# Side-chain replacements in a minibinder against an Smr domain-containing protein

The target was an Smr domain-containing protein from Actinomycetes, of which the sequence used may represent one domain.

Target sequence: MKLKLDLHDIFNKGHDIDRALRGIMDEAVAKKATLVEIIPGKGSGQLKKRVLRFLDQKDVKQLYHRVEKDSKNFGRLFVHFRWK

Starting 65-residue minibinder: DEIIDLAVIRLKNGRIAEVYIRDGRIVIKVYDKNDPDNWVIIEYFKFDEEGRREAARYLRELLAQ

Co-folded model of the target and the binder:
Amino acid sequence: MKLKLDLHDIFNKGHDIDRALRGIMDEAVAKKATLVEIIPGKGSGQLKKRVLRFLDQKDVKQLYHRVEKDSKNFGRLFVHFRWK
Amino acid sequence: DEIIDLAVIRLKNGRIAEVYIRDGRIVIKVYDKNDPDNWVIIEYFKFDEEGRREAARYLRELLAQ
């Protein structure tokens, strides 16, 4: 029920990052995951900003009900879904 | 497209809750103090009777912390 996308292991290529983000959201919908953990990687504020921009897209933000920044593990984001 | 600002609330823990309507949903955005770009949580609620009730309940929970 929980999914994880670690972008640290994916090279910073714009198209590959977008595909990975769309893929994890599609997987979350298909599997009715309650939580997606996104790890943009250490030392890259730009990648975190790219993830946040993706999550703010109108068609994407309709899929989830809550997003949190993890203050304990720098850069990590939690995306919460609600299923009925 | 339109944003309708409803409230800005100072919470007991020093955080600020901003409440607004965007894209047909009620948005409650919680910030750490001293930085408007330093949000920690964004919650979304449908803008219907149930969603307004859920948003109000969440706000009461935030205010009680």

The site centred on a target strand running from His65 to Lys69, together with the adjoining Tyr64 and the helical residues Leu52, Lys58, Lys61 and Gln62. The binder's fourth strand paired with this target strand through backbone hydrogen bonds. All structures and binding effects below came from computation, not from measurement.

Each mutant was made from, and compared with, the working design, meaning the best binder up to that point. All replacements were in the binder.

## 1. Glutamate 43 to valine

Glu43, on the fourth strand, lay against target Arg66 and formed a salt bridge with it. With the working design as the baseline, valine kept predicted affinity about level and was not retained. Val43 touched target His65 and Arg66, so added packing may have offset the lost charge pair.

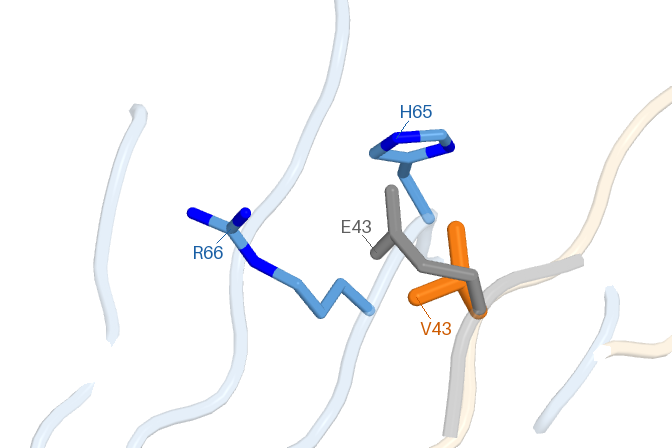
Glutamate 43 to valine, with the old side chain in gray, the new one in orange, and target His65 and Arg66 in blue. Throughout, dashed lines are the polar contacts of just the one model drawn; the text counts only contacts that most of the models share.

## 2. Valine 40 to glutamine and isoleucine 42 to glutamine

Val40 and Ile42 made backbone hydrogen bonds with target Lys69 and Val67, respectively, and Ile42 also rested against Val67. The predicted consequence of two glutamines was much worse binding. No reliable complex emerged. Both original residues were beta-branched, a shape that favors strands, so their loss may have loosened the pairing edge.

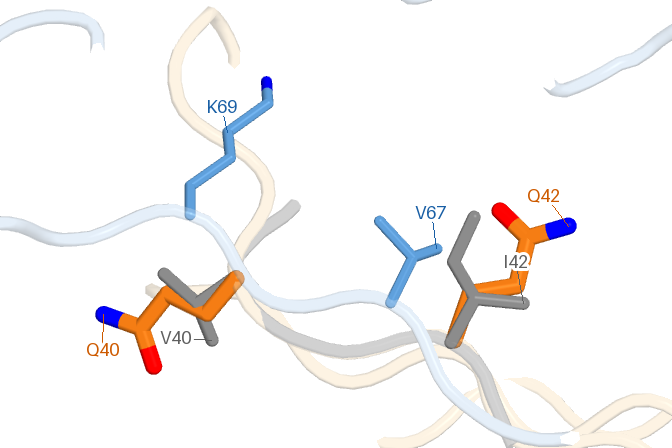
Valine 40 and isoleucine 42 to glutamine, overlaid on the earlier pose beside target Val67 and Lys69.

## 3. Valine 40 to aspartate and tyrosine 44 to asparagine

Val40 paired with target Lys69, while Tyr44 paired with target His65 and contacted both it and Tyr64. Edited this way, the binder was expected to bind far less strongly. Its placement became uncertain, plausibly because an aromatic contact was removed and both new residues suit strands poorly.

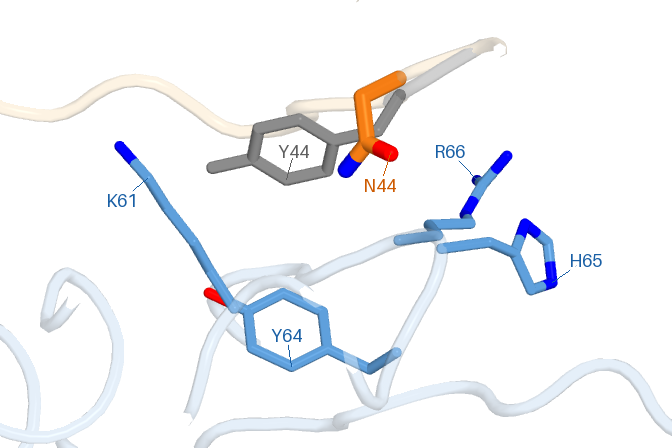
Tyrosine 44 to asparagine, overlaid on the earlier pose near target Lys61, Tyr64, His65 and Arg66.

## 4. Valine 40 to threonine and glutamate 43 to phenylalanine

Val40 bonded to the backbone of target Lys69, and Glu43 bridged to target Arg66. Introducing threonine and phenylalanine sharply lowered predicted binding. No dependable contacts were available to explain this. Threonine preserves beta-branching, so its polarity or the bulk of Phe43 may have been responsible.

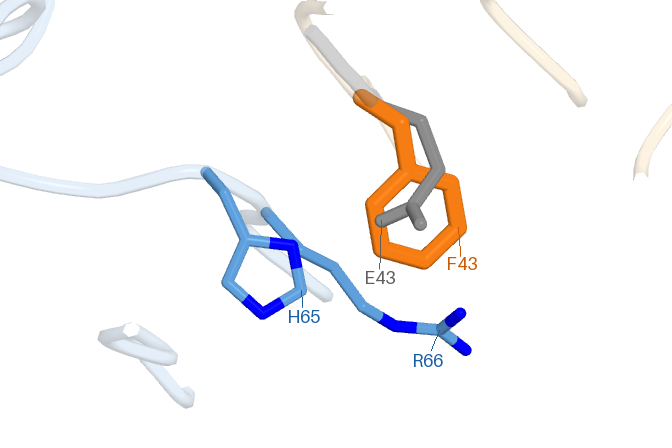
Glutamate 43 to phenylalanine, superimposed on the earlier pose with target His65 and Arg66.

## 5. Arginine 25 to glycine and valine 40 to asparagine

Arg25, on the third strand, hydrogen-bonded to the backbone of target Lys61 and touched target Gln62, while Val40 paired with target Lys69. Relative to the working design, this mutant's modelled affinity was greatly lowered. It could not be placed with confidence. Glycine removed a contacting side chain, and either replacement could have weakened the binder's sheet.

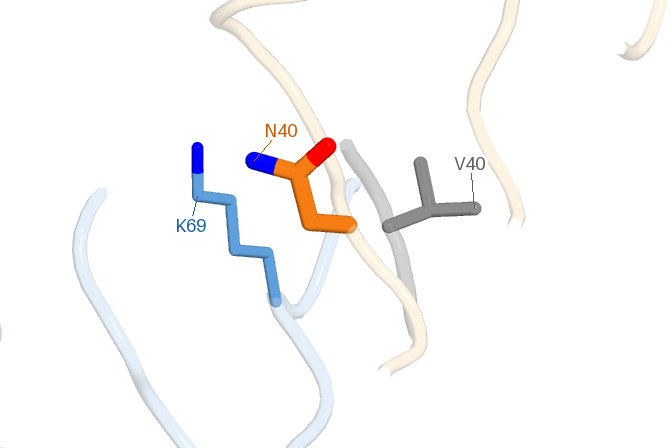
Valine 40 to asparagine, overlaid on the earlier pose next to target Lys69.

## 6. Arginine 22 to glutamate and glutamate 43 to arginine

Arg22, on the second strand, sat near the like charge of target Lys61, whereas Glu43 complemented target Arg66. Against the working baseline, the two charge reversals lowered predicted affinity severely. The binding mode was unresolved. Repulsion between binder Arg43 and target Arg66 may have outweighed any relief at position 22.

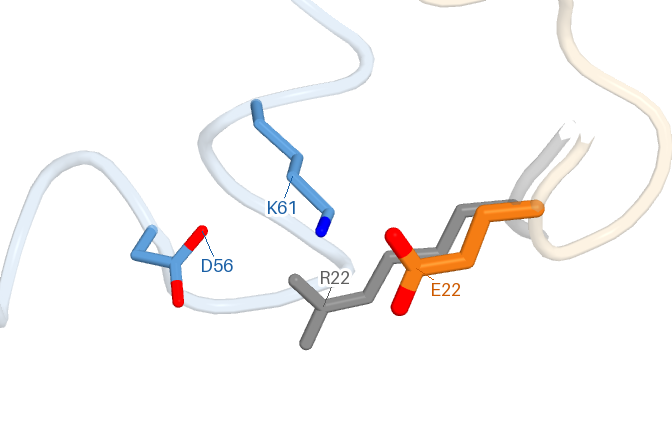
Arginine 22 to glutamate, superimposed on the earlier pose near target Asp56 and Lys61.

## 7. Aspartate 1 to tryptophan and tryptophan 39 to threonine

Asp1 had no persistent target contact. Trp39, in the loop before the fourth strand, lay against target Leu52, Val67, Glu68 and Lys69, with a backbone hydrogen bond to the last. The computed effect of the pair was a large loss of binding. No trustworthy pose remained, probably because threonine could not cover the surface occupied by the indole ring, although that replacement was not tested alone.

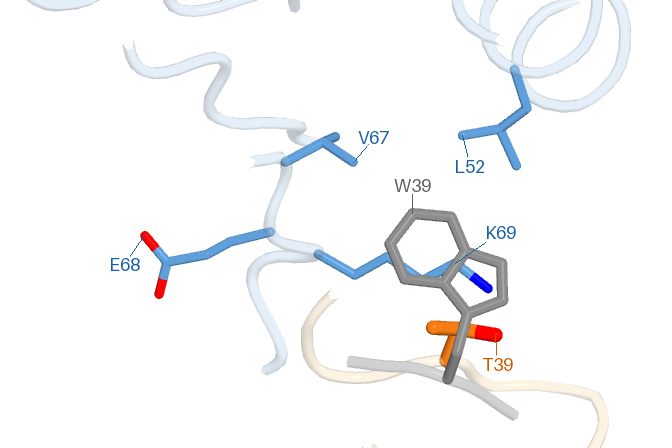
Tryptophan 39 to threonine, overlaid on the earlier pose among target Leu52, Val67, Glu68 and Lys69.

## 8. Isoleucine 41 to phenylalanine

Ile41, on the fourth strand, rested on target Arg66 and Glu68. With phenylalanine there, the binder was predicted to bind more strongly, and this mutant became the working design. Phe41 touched the same residues, and binder Tyr58 gained a hydrogen bond to target Arg66. The broad ring probably covered the two long side chains better and may have helped to position the arginine.

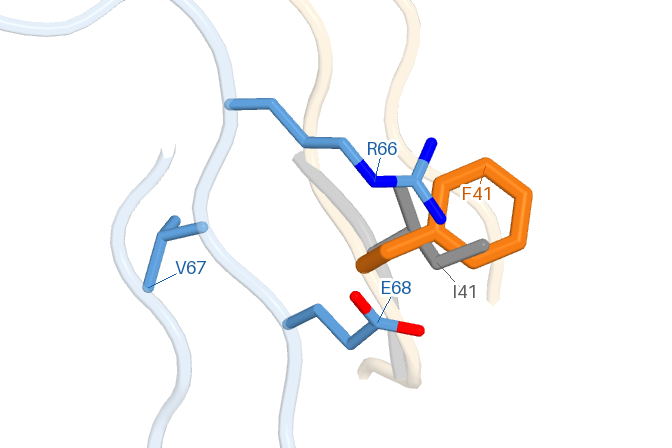
Isoleucine 41 to phenylalanine, with target Arg66, Val67 and Glu68.

## 9. Isoleucine 42 to leucine and glutamate 43 to arginine

Ile42 paired with and touched target Val67. Glu43 now hydrogen-bonded to target His65 as well as bridging to Arg66. Introducing leucine and arginine greatly lowered computed binding and left the complex ill defined. Arg43 again brought positive charge toward target Arg66, though the loss of beta-branching at position 42 could also have contributed.

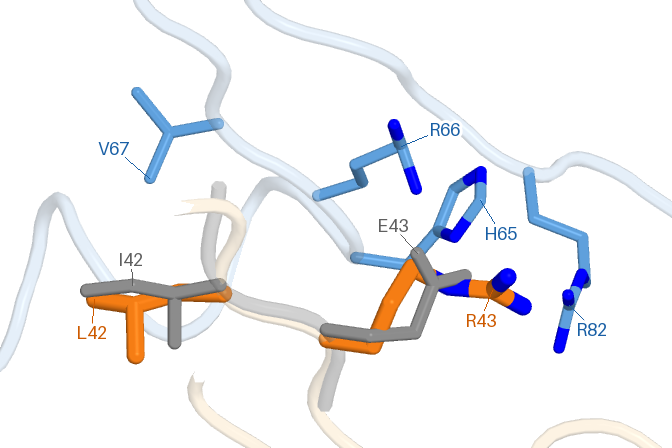
Isoleucine 42 to leucine and glutamate 43 to arginine, overlaid on the earlier pose with target His65, Arg66, Val67 and Arg82.

## 10. Phenylalanine 41 to isoleucine and glutamate 61 to serine

Phe41 covered target Arg66 and Glu68, while Glu61, on the binder's helix, made no lasting target contact. Relative to the working design, predicted affinity was lowered. Ile41 kept both neighbours and Ser61 gained none, but the bond from binder Tyr58 to target Arg66 disappeared. This mirrored mutant 8 and pointed to the missing ring as the likely cause.

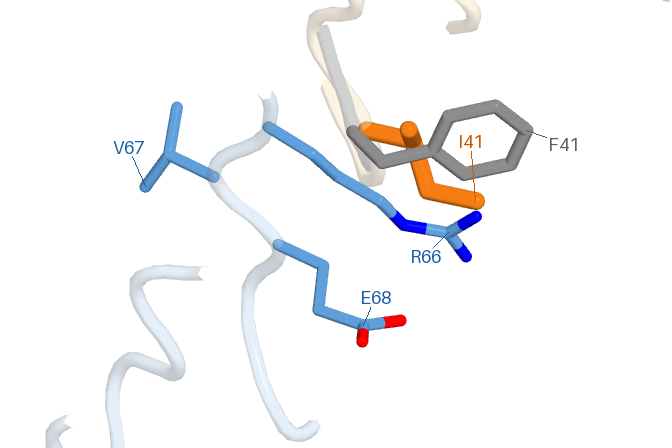
Phenylalanine 41 to isoleucine, with target Arg66, Val67 and Glu68.

## 11. Tryptophan 39 to glutamine and valine 40 to aspartate

Trp39 spanned target Leu52 and Val67 through Lys69, and Val40 paired with that lysine. Taking the working design as the baseline, the two polar replacements reduced modelled affinity drastically. No convincing arrangement was found, consistent with the loss of both nonpolar packing and strand preference at this end of the interface.

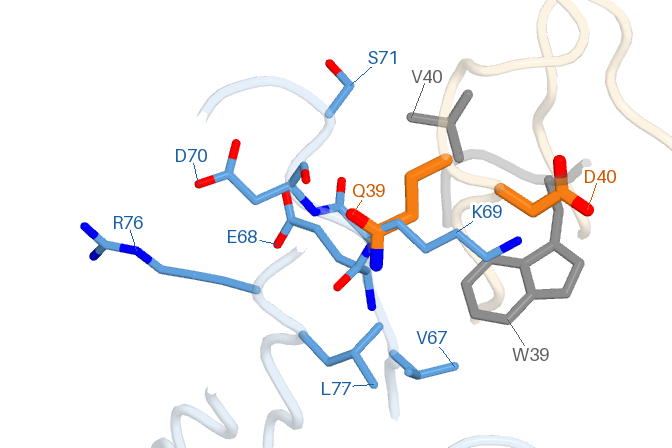
Tryptophan 39 to glutamine and valine 40 to aspartate, overlaid on the earlier pose near target Val67 through Ser71, Arg76 and Leu77.

## 12. Phenylalanine 45 to aspartate and tyrosine 58 to glutamine

Phe45, on the fourth strand, only grazed target Arg82, and Tyr58 reached from the helix to hydrogen-bond with target Arg66. The predicted result of replacing both was far weaker binding, with no well-supported pose. Such modest contacts hardly explained so large a loss; the rings may also have supported the binder's own fold.

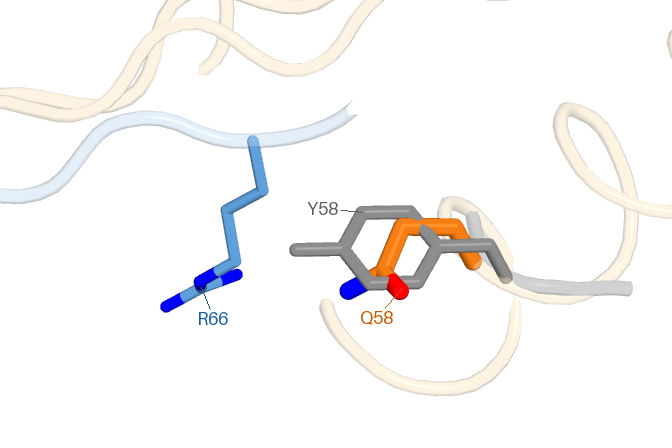
Tyrosine 58 to glutamine, superimposed on the earlier pose beside target Arg66.

## 13. Glutamate 43 to valine and tyrosine 44 to phenylalanine

Glu43 engaged target His65 and Arg66, and Tyr44 lay against target Tyr64 and His65. So edited, the binder was expected to bind more strongly, and both replacements were carried forward.

Val43 contacted target His65 and Arg66. Phe44 settled against target Lys61 and Tyr64 while keeping its backbone pairing with His65, which binder Phe45 now also touched. Because Val43 alone had been neutral, albeit in an earlier background, the gain probably arose from Phe44 or the combination. Removing the hydroxyl may have let the ring fit better along the lysine's hydrocarbon stem.

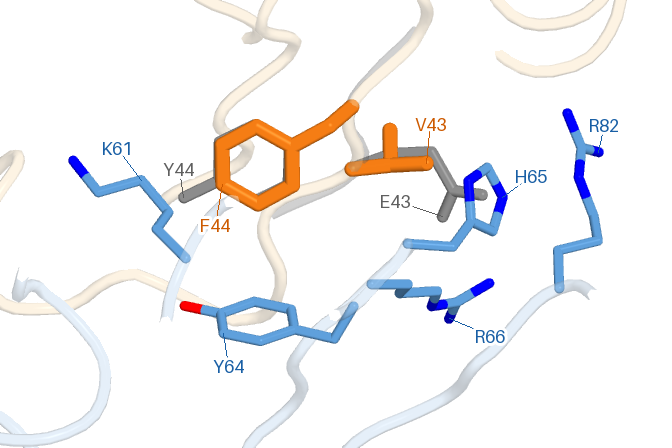
Glutamate 43 to valine and tyrosine 44 to phenylalanine, with target Lys61, Tyr64, His65, Arg66 and Arg82.

## 14. Isoleucine 42 to valine and phenylalanine 44 to asparagine

Ile42 rested on target Val67, and Phe44 on target Lys61 and Tyr64. Introducing valine and asparagine lowered predicted binding steeply, and the new contacts could not be assigned reliably. As in mutant 3, exchanging the ring for a small polar group was a plausible cause, but it was not isolated.

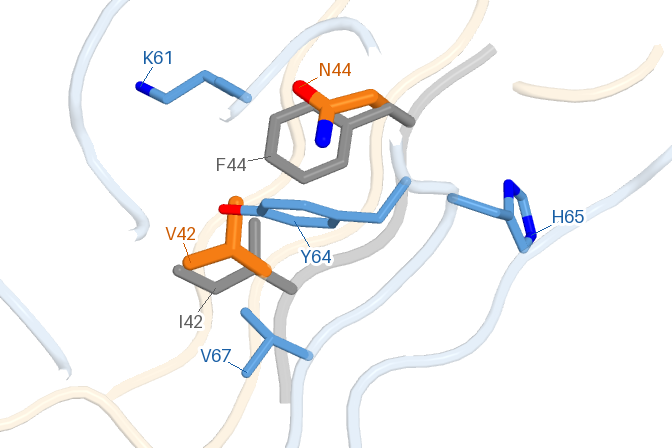
Isoleucine 42 to valine and phenylalanine 44 to asparagine, with target Lys61, Tyr64, His65 and Val67.

## 15. Isoleucine 42 to alanine and phenylalanine 44 to isoleucine

The same two positions, paired through the backbone with target Val67 and His65, here received smaller nonpolar residues. Compared with the working design, computed affinity was much lower. The binder's position was uncertain, suggesting that hydrophobicity was insufficient without suitable size and shape at one or both positions.

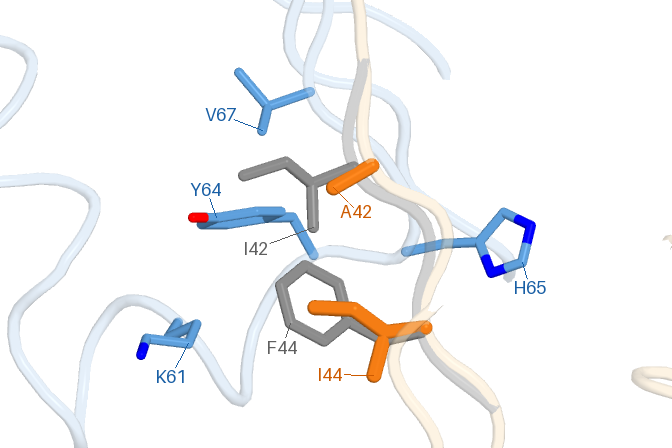
Isoleucine 42 to alanine and phenylalanine 44 to isoleucine, overlaid on the earlier pose with target Lys61, Tyr64, His65 and Val67.

## 16. Aspartate 23 to proline and phenylalanine 45 to methionine

Asp23, in a loop, formed a salt bridge with target Lys58, and Phe45 leaned on target His65. The replacements took predicted affinity far below the working baseline, and no credible complex was obtained. Proline removed the charge and may have distorted the turn, while flexible methionine may have substituted poorly for a ring.

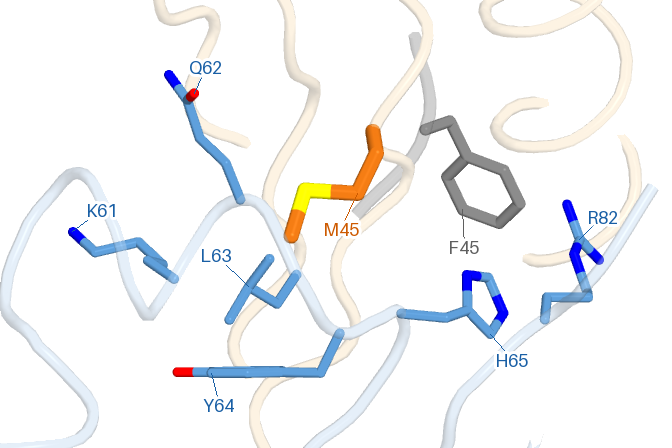
Phenylalanine 45 to methionine, superimposed on the earlier pose near target Lys61 through His65 and Arg82.

## 17. Glutamate 18 to glutamine and tyrosine 58 to glutamate

Glu18, on the second strand, had no stable target contact, while Tyr58 hydrogen-bonded to target Arg66. The modelled consequence was improved binding, and both replacements entered the working design. Glu58 formed a salt bridge with target Arg66, whereas Gln18 still lacked a partner. The charge pair was the likelier explanation, although an indirect contribution from Gln18 could not be excluded.

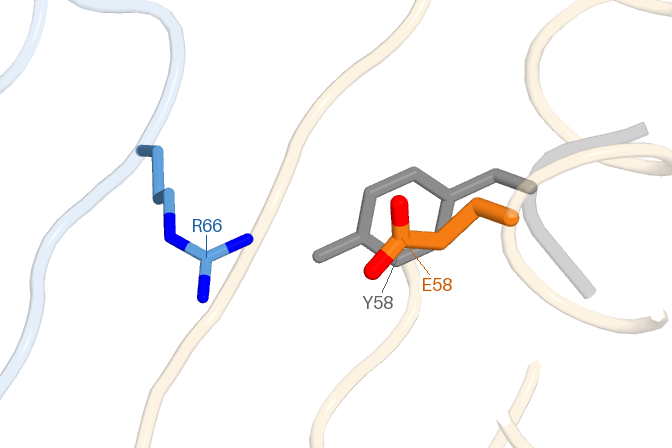
Tyrosine 58 to glutamate, with target Arg66.

## 18. Aspartate 37 to proline and isoleucine 42 to valine

Asp37, in a loop, made a backbone hydrogen bond with target Lys69, and Ile42 paired with and touched target Val67. With these replacements, the binder was predicted to bind less strongly, and neither was kept. Pro37 lost the contact, while Val42 preserved both interactions. The missing bond, a stiffer loop or the smaller side chain could each have contributed.

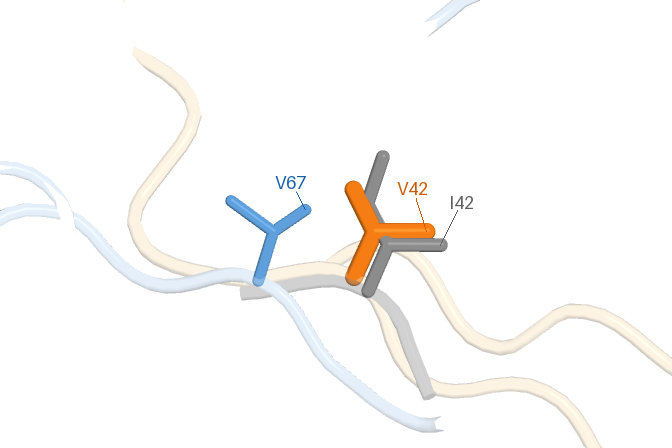
Isoleucine 42 to valine, with target Val67.

## The final design and the target's preferences

Mutant 17 was the best design overall, with far better predicted binding than the start. It carried glutamate 18 to glutamine, isoleucine 41 to phenylalanine, glutamate 43 to valine, tyrosine 44 to phenylalanine and tyrosine 58 to glutamate.

Final sequence: DEIIDLAVIRLKNGRIAQVYIRDGRIVIKVYDKNDPDNWVFIVFFKFDEEGRREAARELRELLAQ

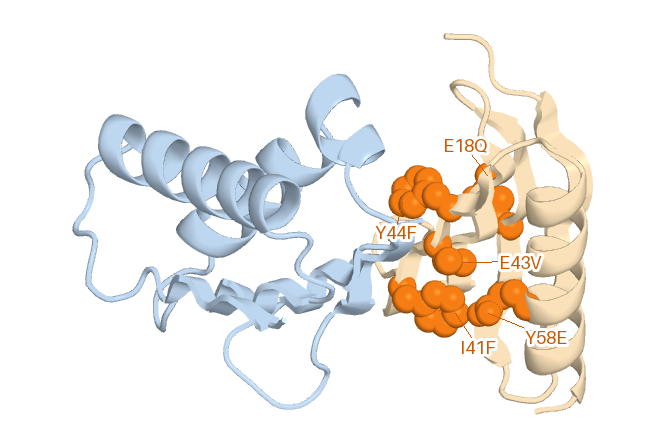
The final complex, with the target in pale blue, the binder in pale orange and the side chains that differ from the start as orange spheres.

The predictions favored a binder strand paired through positions 40, 42 and 44 with target Lys69, Val67 and His65. Beta-branched, nonpolar Val40 and Ile42 suited this edge, along with three aromatic residues: Trp39 reaching target Leu52 and Val67, Phe41 over target Arg66 and Glu68, and Phe44 against target Lys61 and Tyr64. Position 43 accepted glutamate or valine, and Phe45 added contact with target His65.

Around this strand, the favored design met a basic surface with acidic side chains. Binder Asp1 and Asp23 paired with target Lys58, binder Glu54 with target Arg82, and binder Glu58 with target Arg66, while binder Arg25 bonded to the target backbone.

The predictions disfavored mutants with polar residues at 40 or 42, arginine at 43, proline or glycine in place of contacting residues, or no aromatic ring at 39, 41, 44 or 45. Most of these cautions came from paired replacements, so individual blame remained uncertain. Together they favored keeping the pairing strand intact and well packed, with complementary charge supplied from the surrounding loops and helix.